Designing a nanobody against sand fly LAMTOR5

This site asks a binder to cover exposed hydrophobic side chains on a helix and the adjoining strands while also satisfying the charged and polar groups around them. It belongs to late endosomal/lysosomal adaptor and MAPK and MTOR activator 5 (LAMTOR5) from Phlebotominae. All structures and binding changes here are computed, with nothing measured at the bench.

Target: MDSNLETFCREILETPNTEGCLLANGQGLCIEAKGKVASPESSGILVALSEQAAKLEPNSNPPTVVLDYKDLTCFIQKHDSHTTAVYRRKK

Starting nanobody: QLQLVESGGGLVQAGGSMRLSCAASGSISLFNNGWHRQAPGKQRELVAAIIDSTTKYDDSVKGRFTISRDNTKNTVYLQMNSLKVEDTAVYYCARIFPALLNLEYWGQGTQVTVSS

Numbering is sequential along each chain and follows no antibody scheme. Initially, CDR1 lies against the target helix around F8, CDR2 meets the target loop at H79 and D80, and CDR3 reaches across the strands. Each mutant is built on, and compared with, the working design, meaning the best so far. Mutated residues are always the binder's, and their contact partners the target's.

1. T54->R/N102->E. T54 in CDR2 grazes target N61, and N102 in CDR3 has no steady partner. The mutant ranks better and becomes the working design. R54 hydrogen-bonds to N61, while E102 forms a salt bridge with R88. Either longer side chain could help by reaching a polar partner.

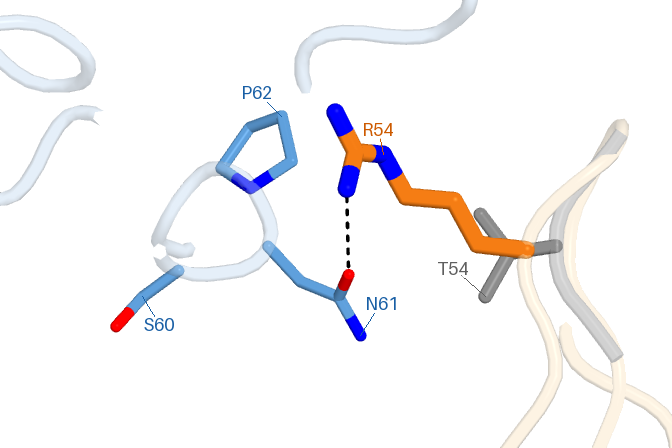
T54->R near target N61 and P62, with the old side chain gray, the new one orange and target residues blue. Dashes in these pictures mark polar contacts in a single prediction; the description keeps to bonds found in a majority of the models.

2. L30->E/S53->E/L100->F. L30 in CDR1 sits against target L5, F8 and H79, S53 in CDR2 hydrogen-bonds to D80, and L100 in CDR3 contacts F75 and R88. Predicted affinity falls sharply, and no reliable pose emerges. Burying one carboxylate among hydrophobic groups and placing another beside D80 are both plausible costs.

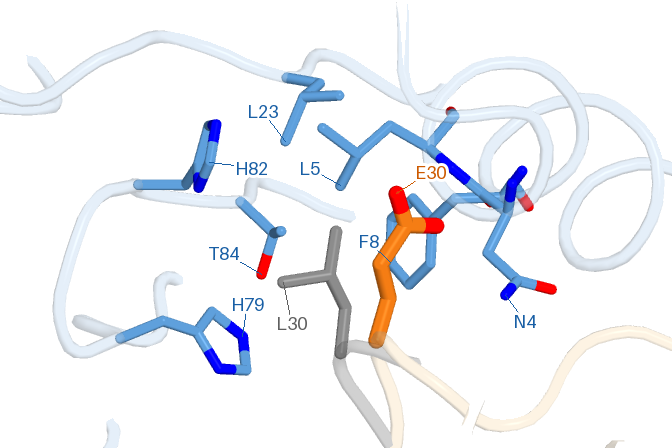
L30->E overlaid on the earlier pose, near target L5, F8 and H79.

3. N32->I/D52->G/R54->S. N32 in CDR1 has no steady contact, D52 in CDR2 hydrogen-bonds to target H79 and the D80 backbone, and R54 bonds to N61. This mutant ranks far worse. Its placement is uncertain, but the shorter CDR2 side chains probably give up those bonds.

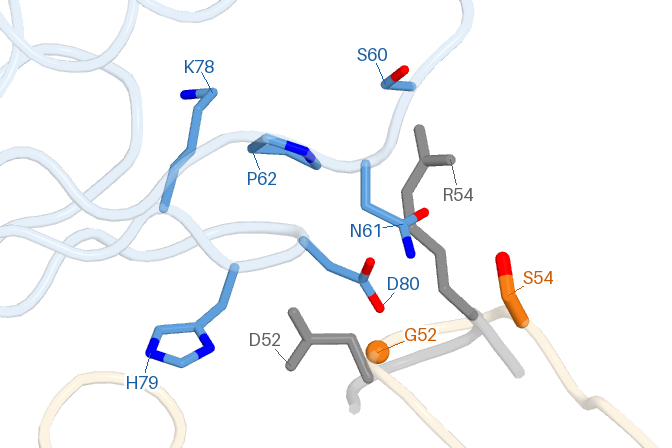
D52->G/R54->S near target N61, H79 and D80.

4. S27->L/L30->D/F31->Y. In CDR1, S27 hydrogen-bonds to target N4 and, through its backbone, E11. L30 contacts L5, F8 and H79, and F31 rests on F8 and I12. The combination is predicted to weaken binding greatly and gives no dependable pose. As in mutant 2, an acid replaces L30, which makes that mutation a suspect.

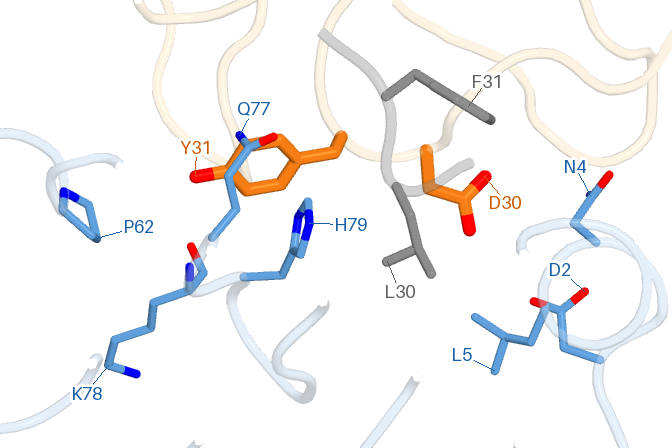
L30->D/F31->Y overlaid on the earlier pose, near target N4, L5 and H79.

5. S27->R/F97->P. S27 bonds to target N4 and E11, while F97 in CDR3 leans on V86. The mutant is predicted to bind much more weakly, with its position unresolved. Arginine may crowd the helix, or proline may distort CDR3.

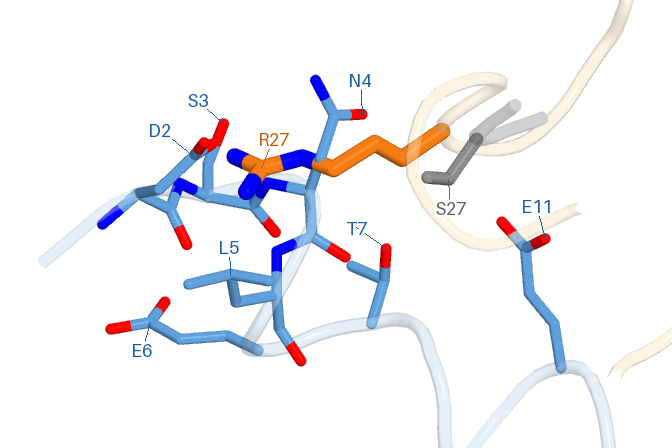
S27->R overlaid on the earlier pose, near target N4, T7 and E11.

6. R54->F/A99->R. R54 hydrogen-bonds to target N61, and A99 in CDR3 touches F75. The pair ranks far worse and cannot be placed with confidence. Phenylalanine cannot supply that hydrogen bond, and arginine's charge may suit the surface at F75 poorly.

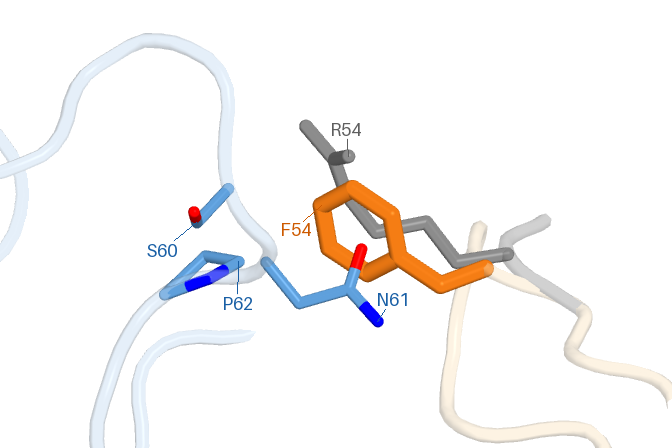
R54->F overlaid on the earlier pose, near target N61 and P62.

7. F31->Y/I96->T/A99->F. F31 contacts target F8 and I12, I96 in CDR3 has no steady partner, and A99 touches F75. Predicted affinity rises, and all three mutations are carried forward. Y31 keeps F8 and hydrogen-bonds to E11, while F99 covers T64 as well as F75. Elsewhere, binder S27, S29 and E102 gain contacts with T7, N4 and T15 respectively, and F97 leaves V86. The added hydroxyl and the larger side chain at 99 are likely contributors, though neither is isolated. Tyrosine at 31 is evidently tolerated, which points to the other mutations in mutant 4.

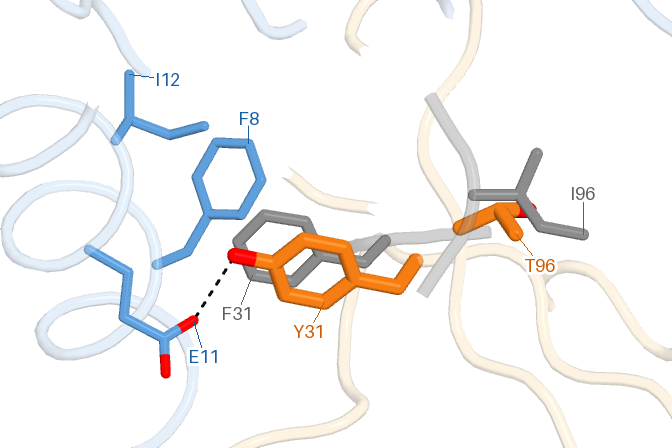
F31->Y/I96->T near target F8, E11 and I12.

8. R54->S/K56->N/F99->V. R54 now rests on target P62 and forms a salt bridge with D80, K56 in CDR2 has no steady contact, and F99 covers T64 and F75. The mutant ranks far worse. S54 only brushes N61, V99 retains just F75, and binder S29 loses its hydrogen bond to N4. The missing salt bridge and reduced packing probably outweigh new contacts from binder N74 to N4 and from binder F97 to V86.

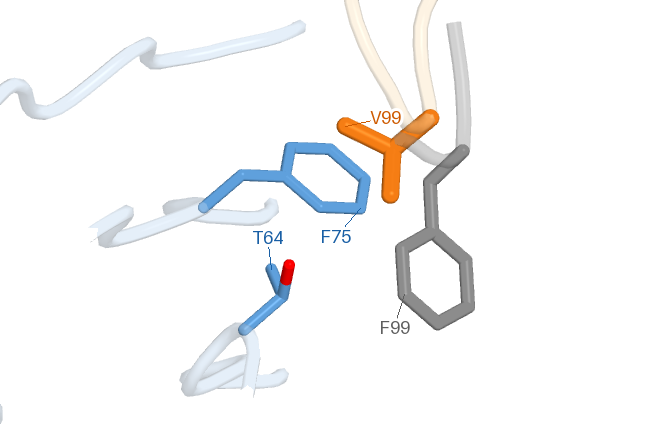
F99->V near target T64 and F75.

9. S27->T/S29->G/Y31->M. In CDR1, S27 contacts target N4 and T7, S29 hydrogen-bonds to N4, and Y31 engages F8 and E11. Predicted affinity falls steeply, leaving no trustworthy pose. Removing the hydroxyls at 29 and 31 may loosen the hold on the helix.

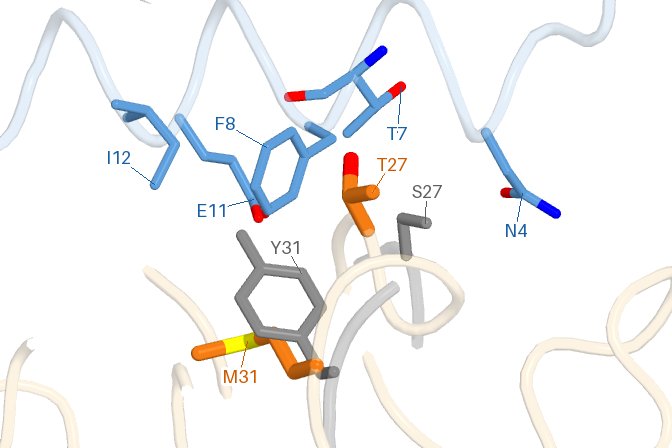
S27->T/Y31->M overlaid on the earlier pose, near target N4, T7, F8 and E11.

10. Y31->R/P98->K. Y31 engages target F8 and E11, and P98 in CDR3 lightly touches T64 and Q77. These mutations are predicted to weaken binding severely, and the pose is uncertain. Arginine could in principle pair with E11 but may replace the ring against F8 poorly, while losing proline may make CDR3 floppier.

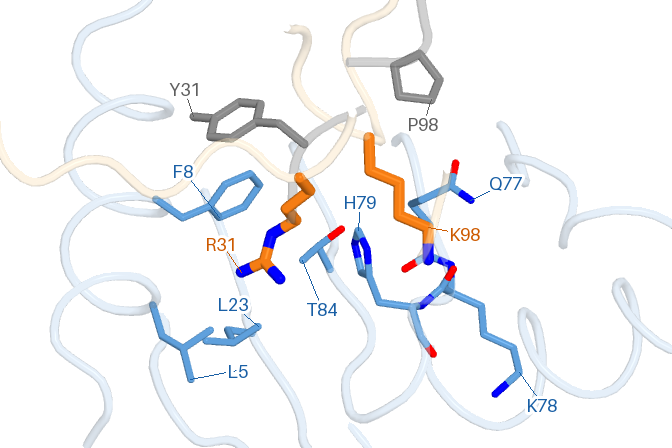
Y31->R/P98->K overlaid on the earlier pose, near target F8, Q77 and H79.

11. S27->G/Y31->L/F97->L. S27 lies against target N4 and T7, Y31 bonds to E11, and both Y31 and F97 contact F8. The result ranks far worse, with no reliable structure. Leucine is hydrophobic but lacks tyrosine's flat ring and hydroxyl, so hydrophobicity alone may be insufficient at 31.

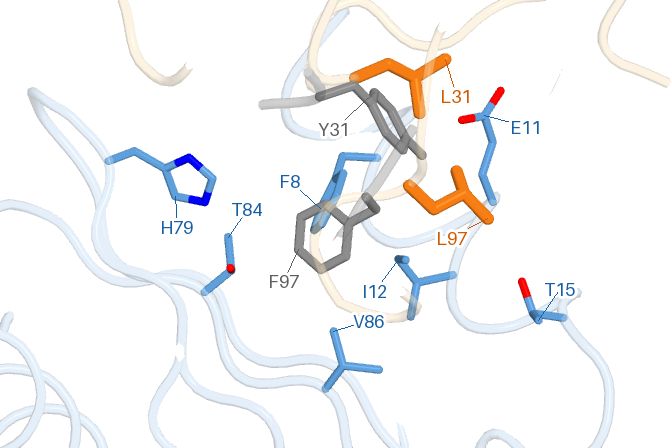
Y31->L/F97->L overlaid on the earlier pose, near target F8, E11 and V86.

12. R95->Y/F97->V. In CDR3, R95 forms a salt bridge with target E11, and F97 contacts F8. This mutant is predicted to bind far more weakly. Its contacts cannot be read with confidence, but depriving E11 of its positive partner is a plausible cause.

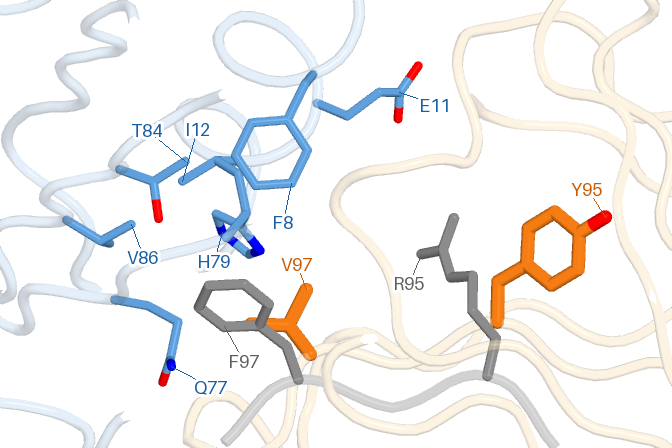
R95->Y/F97->V near target F8, E11 and I12.

13. Y31->H/L103->Y. Y31 engages target F8 and E11, while L103 in CDR3 skims I12 and T15. Predicted affinity falls a long way, and the pose is unresolved. Histidine's smaller, more polar ring may cover F8 less well, or tyrosine may be too bulky at 103.

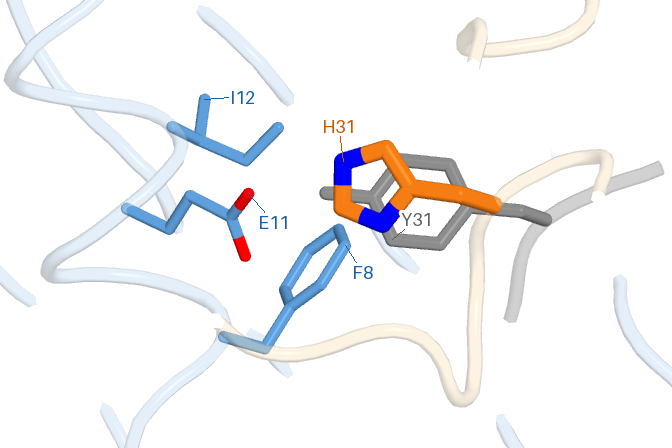
Y31->H near target F8, E11 and I12.

14. L30->V/Y31->T/E102->Y. L30 contacts target L5, F8 and H79, Y31 engages F8 and E11, and E102 touches T15 and pairs with R88. The mutant ranks much worse and has no convincing placement. Shrinking both CDR1 side chains probably costs packing, and tyrosine cannot form the salt bridge.

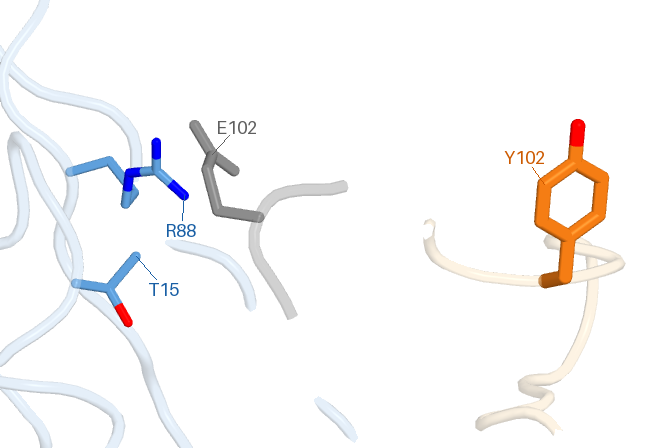
E102->Y overlaid on the earlier pose, near target T15 and R88.

15. I51->V/T96->S/F99->V. I51 in CDR2 grazes target N61, T96 has no steady partner, and F99 covers T64 and F75. Binding is predicted to weaken greatly. V99 still reaches both partners, V51 settles against N61, and binder L30 and D52 gain contacts, while binder S27 loses T7 and S29 loses N4. These shifts do not clearly explain so large a drop, although F99->V also appears in mutant 8, suggesting that the ring matters.

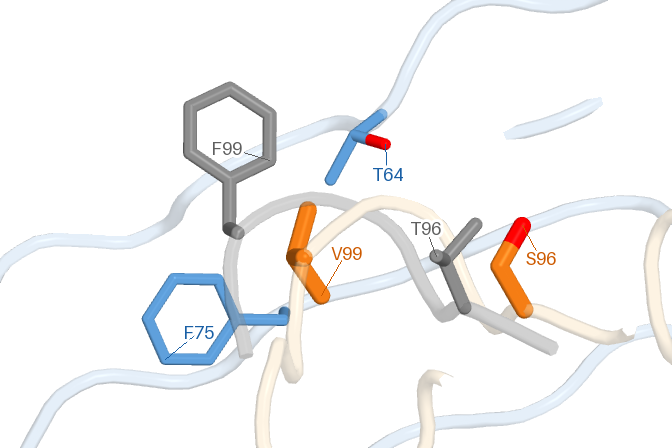
T96->S/F99->V with target T64 and F75.

16. S29->Q/F97->Q/L101->P. S29 hydrogen-bonds to target N4, F97 contacts F8, and L101 in CDR3 now has no steady partner. The mutant is predicted to bind more tightly and becomes the working design. Q29 lies against N4 and L5, Q97 keeps F8 while hydrogen-bonding to Q77, and P101 brushes R88. Binder I51 and P98 also gain packing against H79 and Q77 respectively. Glutamine may suit this mixed surface by offering both methylenes and an amide, and proline may stiffen the loop, but their effects are not separated.

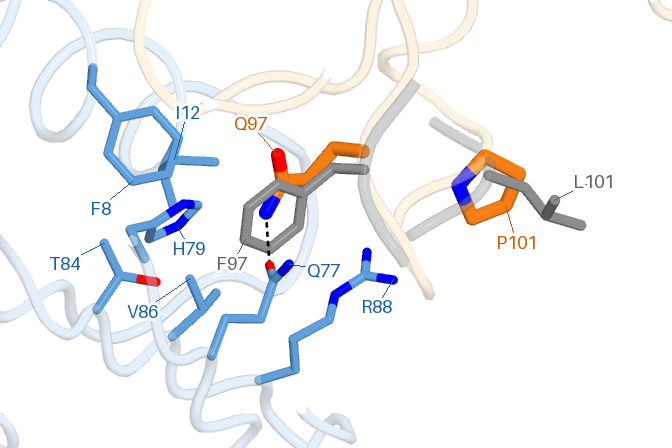
F97->Q/L101->P near target F8, Q77 and R88.

Mutant 16 is the best overall, combining T54->R/N102->E, F31->Y/I96->T/A99->F and S29->Q/F97->Q/L101->P. It ranks far better than the starting nanobody, and its interface is predicted with confidence.

Final nanobody: QLQLVESGGGLVQAGGSMRLSCAASGSIQLYNNGWHRQAPGKQRELVAAIIDSRTKYDDSVKGRFTISRDNTKNTVYLQMNSLKVEDTAVYYCARTQPFLPELEYWGQGTQVTVSS

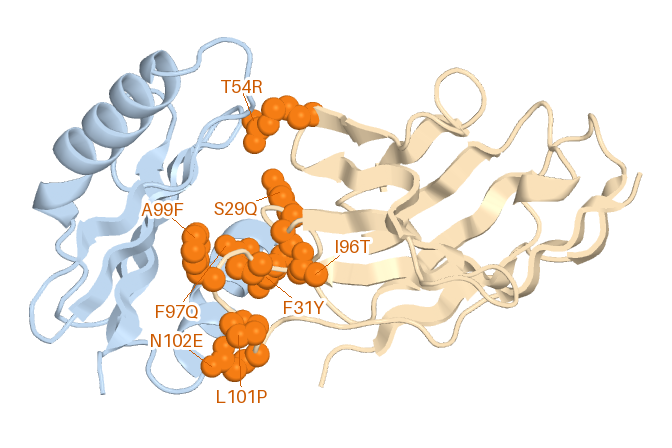
The final complex, with the target pale blue, the binder pale orange and side chains that differ from the start as orange spheres.

The predictions favor hydrophobic packing bordered by matched polar groups, though every mutant combines mutations, so preferences at single positions remain inferences. At the target helix, they favor binder L30 against L5 and F8, an aromatic ring at 31 (tyrosine also reaches E11), a small polar residue at 27, and R95 opposite E11. Over the strands, they favor a large ring at binder 99 for T64, V66 and F75, and an acid at 102 for R88. Binder 97 need not be aromatic, since glutamine serves both F8 and Q77. In CDR2, D52 and S53 supply hydrogen bonds to the target's H79 and D80 loop, and R54 supplies a positive partner for D80.

The same predictions argue against acids at binder 30, a nonaromatic residue or histidine at 31, valine or arginine at 99, and mutations that remove the CDR2 hydrogen bonds or the salt bridges to target E11, D80 and R88.